# Tuning a nanobody against an IS200/IS605 family transposase

The target was an IS200/IS605 family transposase from the Terrabacteria group.

Target sequence: MKGNYTKANRSVYRLTVHIVLVTKYRRLVISEQILIRLKQICSDTCVKWDCNLVEFNGEKDHIHLLVDLNPKVAPVKLIANIKTVTSRLIRQEFSEYLKRFYGDKKVFWTGSYFVASCGGVTIEQLKSYVQNQDTPSGNSPPANPSGITGDPLPV

Starting nanobody, numbered sequentially along the chain: QVQLQESGGGLEQPGGSLRLSCATSGVSISGAAIGWYRQAPGKQRELVATFDINGNTEYADFVEGRFTISRDNAKNTVYLQMNGLRPEDTAVYYCHAMRFSVRTRKLYKYWGQGTQVTVSS

Computed backbone of the complex, before any changes:
């Protein structure tokens, strides 16, 4: 289980990514208590993947994670696992609260997510990490963040 | 400033078709997650169809292959072709765009004013 440790090479192969998960239907569902739990779950999940959760913040309809990736981890697999674990645990722990927003539907996140490299790493490098996922459903993670390189849209 | 302007709504009969348009300014549709939501009276707003920032599409389950999202990057316009309309499709349809800025670390969200689609039984 622990054969995937790569800490000795971390400073040489560090890749840092921004991840944004958006709530299903853009519902303003993330309360302060849910945000606290999401941070705990994301942190624990990152530890299990031998990745480092550098930054976590959110608003009522999304969370943003800054993750220092283990070089052996495919970003899309980590993101998929974060989505699955957070959705499952939050739906279990806040079921009555979530009923007001989603009724009996077993959902929490929209299917797509935003991911972008930190510090201007080339789009091709990030595409290689994101697009190697073979997910056939319309709920698959975004394959390429080429449209999110850090600038707000001009006015 | 970002502006989203929907058009193409109206009254249709069951089984009929409509084509919605969302003309955008102040944002490039090729760089945003952009698509369509709807809200029926007394119900919460729900996804219909959207492009993610990579151009992949997502459809709600209730669409059941009846609607198709498309876009024209040169016109900066997103479309929703709605076929096989049913009375339960009656709602206000909203164009919605999202963009994440790495620099500000904020998700920017924009909504149009909506266009009414009514399907009479």

All structures and binding outcomes here were computed, not measured, and reflect how a structure prediction model rated each mutant's interface.

## 1. T57V+K109R

T57V+K109R was predicted to weaken binding, so the starting design remained the parent. In the binder's CDR3, Lys109 formed a salt bridge with target Asp61, and arginine kept it, although the pose shifted. Position 57 in CDR2 made no lasting contact as threonine or valine. These contacts did not explain the decline, and neither change could be blamed alone.

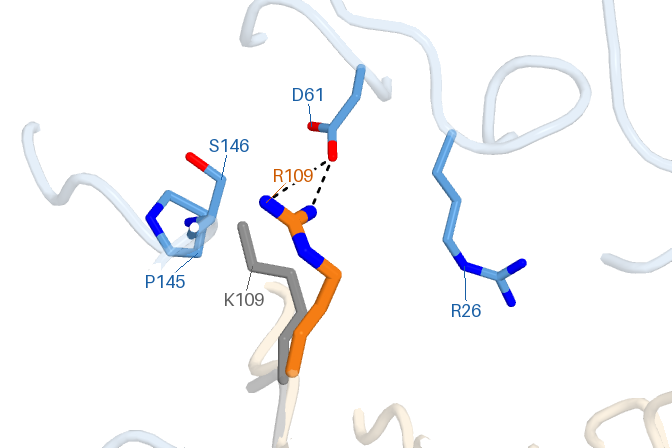
K109R near target Arg26 and Asp61, with the old side chain in gray, the new one in orange and target residues in blue. Each close-up shows one of several predicted models, with close polar atoms joined by dashes; a bond that most other predictions lack is treated as absent in the text.

## 2. K109E

K109E was predicted to bind far more weakly and was dropped. It put a negative charge where the binder's lysine had paired with target Asp61, and the nanobody could no longer be placed reliably. The likely cause was that an attraction had become a repulsion between carboxylates.

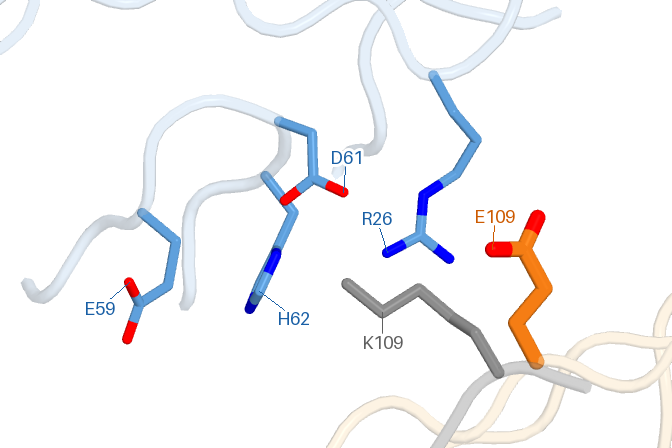
K109E with target Arg26, Glu59, Asp61 and His62.

## 3. E58L+L107F

Predicted binding was much worse with E58L+L107F, and the parent stayed. Glu58 in CDR2 had formed a salt bridge with target Lys24 and a hydrogen bond to target Thr110, while Leu107 in CDR3 lay against target His62 and Phe114. The mutant had no trustworthy pose. A leucine side chain cannot make glutamate's polar bonds, and phenylalanine may have crowded position 107, but the two effects could not be separated.

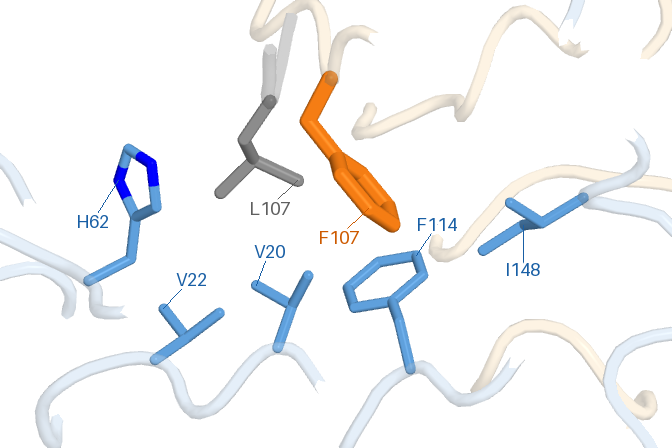
L107F laid onto the parent's pose, near target Val20, Val22, His62 and Phe114.

## 4. N54S+Y110D

The N54S+Y110D mutant was predicted to bind worse and was set aside. Asn54 in CDR2 had rested against target Asn144, whereas the shorter serine only grazed target Lys127 in a shifted pose. Binder position 110 in CDR3 had no stable partner before or after. The lost packing may have mattered, or replacing an aromatic ring with a charge may have unsettled CDR3.

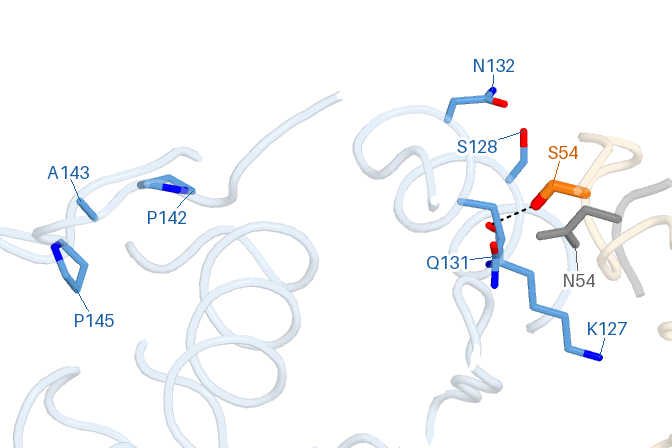
N54S with nearby target residues, including Lys127, Gln131 and Pro145.

## 5. E58N+H96D+R99I

Together, E58N+H96D+R99I were predicted to weaken binding sharply, and none was kept. In the parent, binder Glu58 engaged target Lys24 and Thr110. In CDR3, His96 hydrogen-bonded to target Arg26, and Arg99 leaned on target Pro152. No dependable pose emerged for the mutant. Losing the charge at position 58 was a plausible contributor, as in mutant 3, but either CDR3 change could also have been responsible.

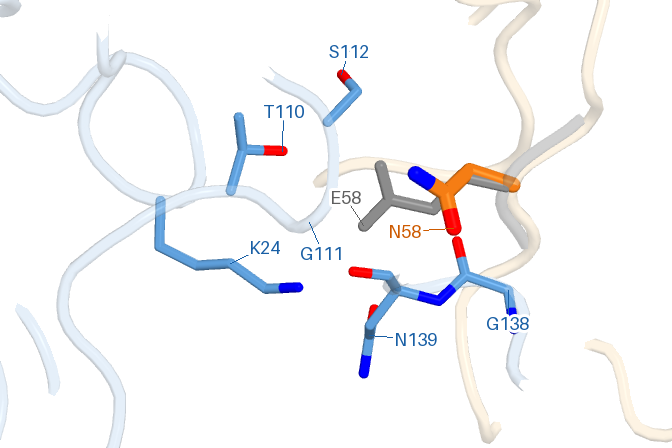
E58N laid onto the parent's pose, near target Lys24, Thr110 and Ser112.

## 6. V102G

V102G left predicted binding essentially unchanged, and the parent was retained. Val102 in CDR3 had touched target His18, while glycine only brushed target Ala116. As the pose adjusted, binder Phe100 traded target His64 for Ala116, and binder Lys109 came near the like-charged target Arg26. The valine side chain therefore seemed dispensable.

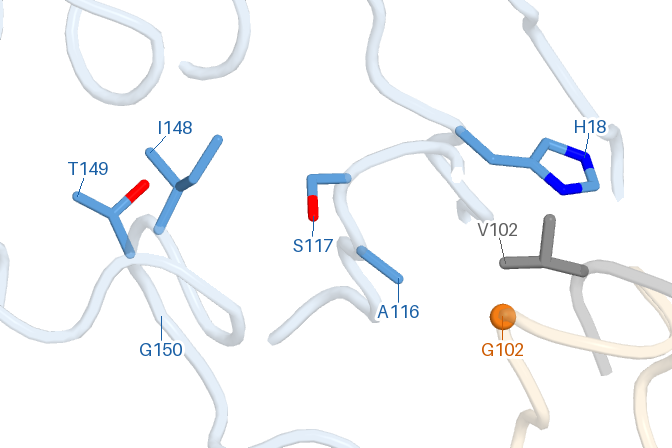
V102G beside target His18, Ala116 and Ser117.

## 7. S30T+G31S+A33D

The CDR1 mutant S30T+G31S+A33D was predicted to bind more tightly and became the parent. Binder Ala33 had sat against target Phe114, and Asp33 now formed a salt bridge with target Arg26. In the shifted pose, binder Glu58 also paired with that arginine, while binder Met98 lost contact with it. Binder positions 30 and 31 had no persistent contacts in either design.

Surrounding an arginine with carboxylates was an appealing explanation, but the three changes came together, so the gain could not be assigned to Asp33.

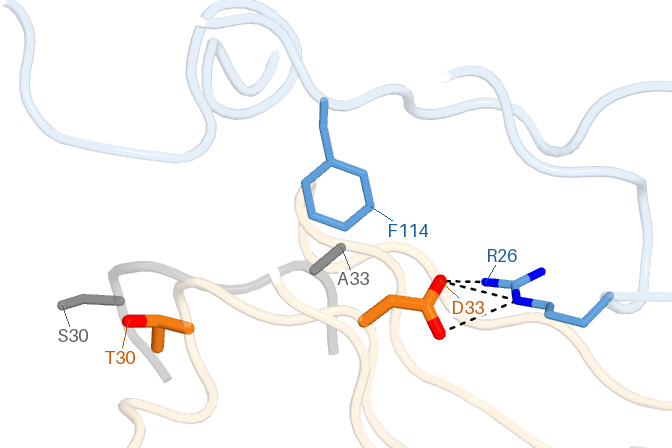
A33D and S30T with target Arg26 and Phe114.

## 8. T104R+Y108L

T104R+Y108L was predicted to strengthen binding, and both changes were carried forward. Neither CDR3 position held a stable contact with the target, before or after. The pose moved, however, and binder Met98 regained its packing against target Arg26. An indirect effect on the loop's shape was possible, though the contacts did not establish a cause.

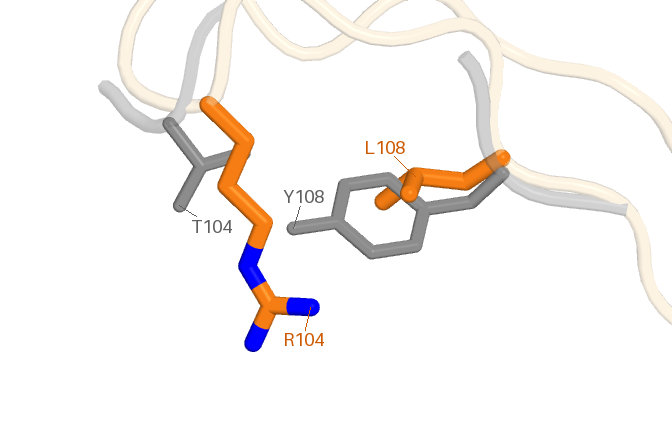
T104R and Y108L, with no target residue close enough to be drawn.

## 9. E58W+R105L

With E58W+R105L, the nanobody was predicted to bind far worse, so the parent stood. Binder Glu58 had bridged to target Lys24 and Arg26. Arg105 in CDR3 had paired with target Glu55 and rested on target His18. The mutant could not be positioned with confidence. Both changes replaced a matched charge with a hydrophobic side chain, and either might have been enough to disrupt the interface.

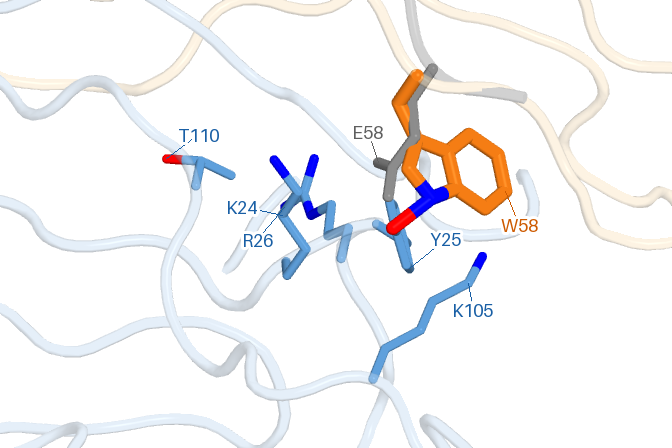
E58W among target Lys24, Tyr25, Arg26, Lys105 and Thr110.

## 10. E58D

E58D was predicted to bind more weakly and was not kept. Binder Glu58 had packed against target Lys24 and formed salt bridges with both Lys24 and Arg26, but aspartate retained only the Lys24 bridge. New contacts from binder His96 to target Arg26 and from binder Met98 to target Phe114 apparently did not compensate. Aspartate has the same charge but is one methylene shorter, which suggested that reach mattered here.

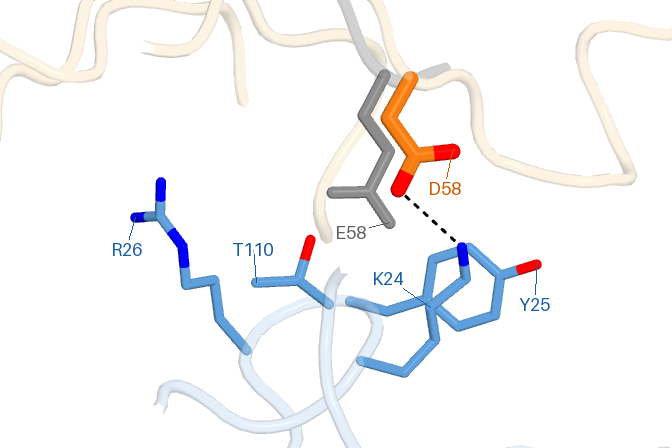
E58D with target Lys24, Tyr25, Arg26 and Thr110.

## 11. R103H+K109N

R103H+K109N was predicted to weaken binding greatly and was discarded. Position 103 in CDR3 had no regular partner with either side chain. At binder position 109, neutral asparagine gave up the salt bridge to target Asp61 and only skimmed target Arg26.

The pose also shifted, separating binder Asp33 and Glu58 from target Arg26, and binder Ile53 from target Phe114. Alongside K109E, this hinted that the positive charge helped anchor the nanobody, although R103H may have contributed.

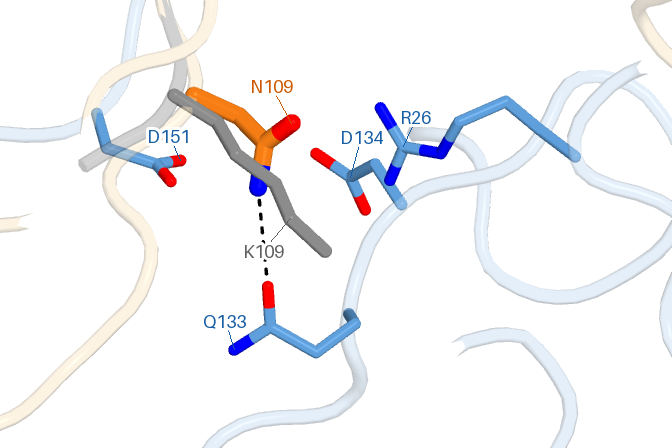
K109N near target Arg26, Gln133, Asp134 and Asp151.

## 12. K106I

The K106I mutant was predicted to bind much more weakly, leaving the parent in place. Neither lysine nor isoleucine at this CDR3 position contacted the target consistently. Yet in the altered pose, binder Arg105 lost its salt bridge to target Glu55 and binder Ile53 left target Phe114, while binder Phe100 picked up target Ala116. Replacing a flexible, charged residue with a branched, hydrophobic one may have reshaped the loop and displaced its neighbor.

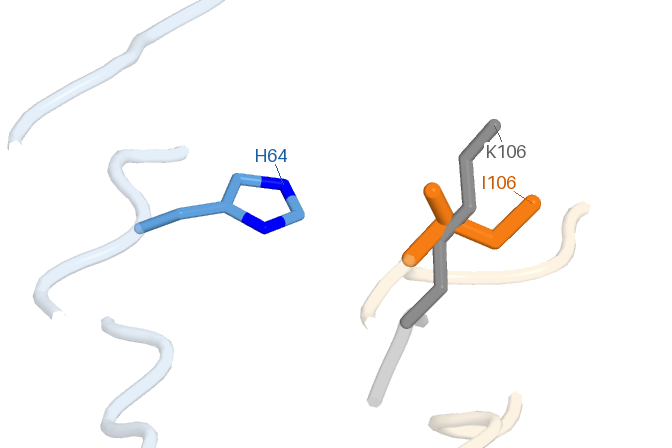
K106I with target His64.

## 13. F100L

Predicted binding held about steady with F100L, and the change was not adopted. Phe100 in CDR3 had nestled against target His18, Val20, His64 and Phe114. The smaller leucine reached only His18 and Phe114, and binder Met98 slipped away from target Arg26. This patch seemed to accept a sizable hydrophobic side chain without requiring an aromatic ring.

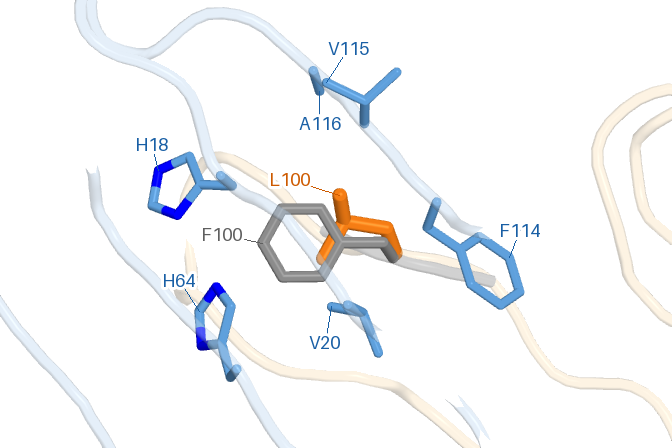
F100L with target residues including His18, Val20, His64 and Phe114.

## 14. D33S

D33S was predicted to bind about as well as the parent, which kept its aspartate. Binder Asp33 had formed a salt bridge with target Arg26 and touched target Phe114, whereas serine made only glancing contact with either. The salt bridge thus appeared unnecessary in this background, another reason not to credit it alone for the gain in mutant 7.

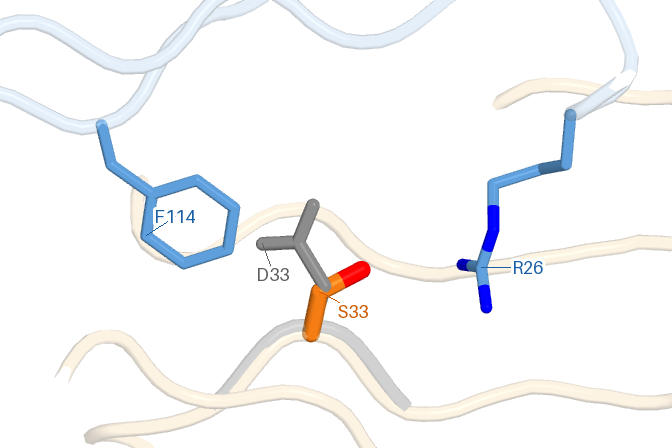
D33S beside target Arg26 and Phe114.

## 15. N56D

N56D was predicted to bind better and became the new parent. Position 56 in CDR2 made no sustained contact as asparagine or aspartate. The pose shifted, and binder Met98 lost its packing against target Arg26. Extra negative charge may have suited the basic target surface facing CDR2, but no direct contact accounted for the improvement.

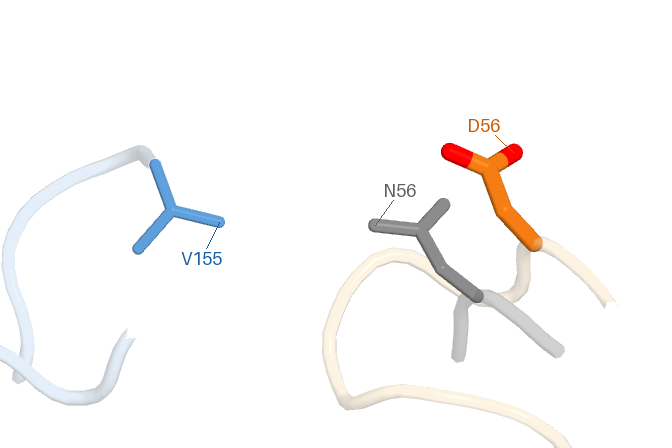
N56D with target Val155.

## The final design

Mutant 15 was the best design overall. It carried S30T+G31S+A33D+N56D+T104R+Y108L and was predicted to bind far more tightly than the starting nanobody, with a confidently modelled interface.

Final sequence: QVQLQESGGGLEQPGGSLRLSCATSGVSITSADIGWYRQAPGKQRELVATFDINGDTEYADFVEGRFTISRDNAKNTVYLQMNGLRPEDTAVYYCHAMRFSVRRRKLLKYWGQGTQVTVSS

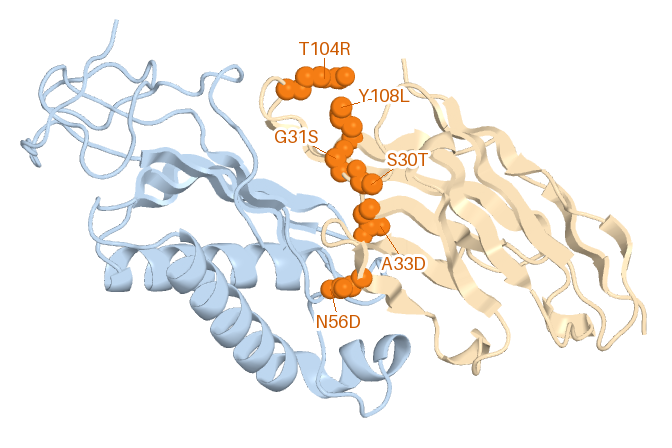
The final complex, with the target in pale blue, the binder in pale orange and side chains that differ from the start as orange spheres.

## What this target wants from a binder

The predictions favored matched charges around a hydrophobic center. The target's basic patch suited acidic binder residues, especially Glu58, which was long enough to reach both Lys24 and Arg26. Binder Asp33 also paired with target Arg26, and the binder's framework Asp61 met target Lys105. On the acidic side, target Asp61 and Glu55 were matched by binder Lys109 and Arg105, respectively.

In the center, binder Ile53, Phe100 and Leu107 gathered around target Phe114, while binder Met98 and Leu47 covered target Val22 and Tyr25. Binder Asp52 added a hydrogen bond to target Ser112. The binder had some latitude, with leucine tolerated at position 100, glycine at 102 and serine at 33.

The predictions argued against reversing the charge at binder position 109, shortening Glu58 or placing isoleucine at 106. Every combination that neutralized position 58, 105 or 109 also fared much worse. Most retained changes had no stable target contact, so the modelled interface favored preserving its main charge pairs while tuning the loop residues around them.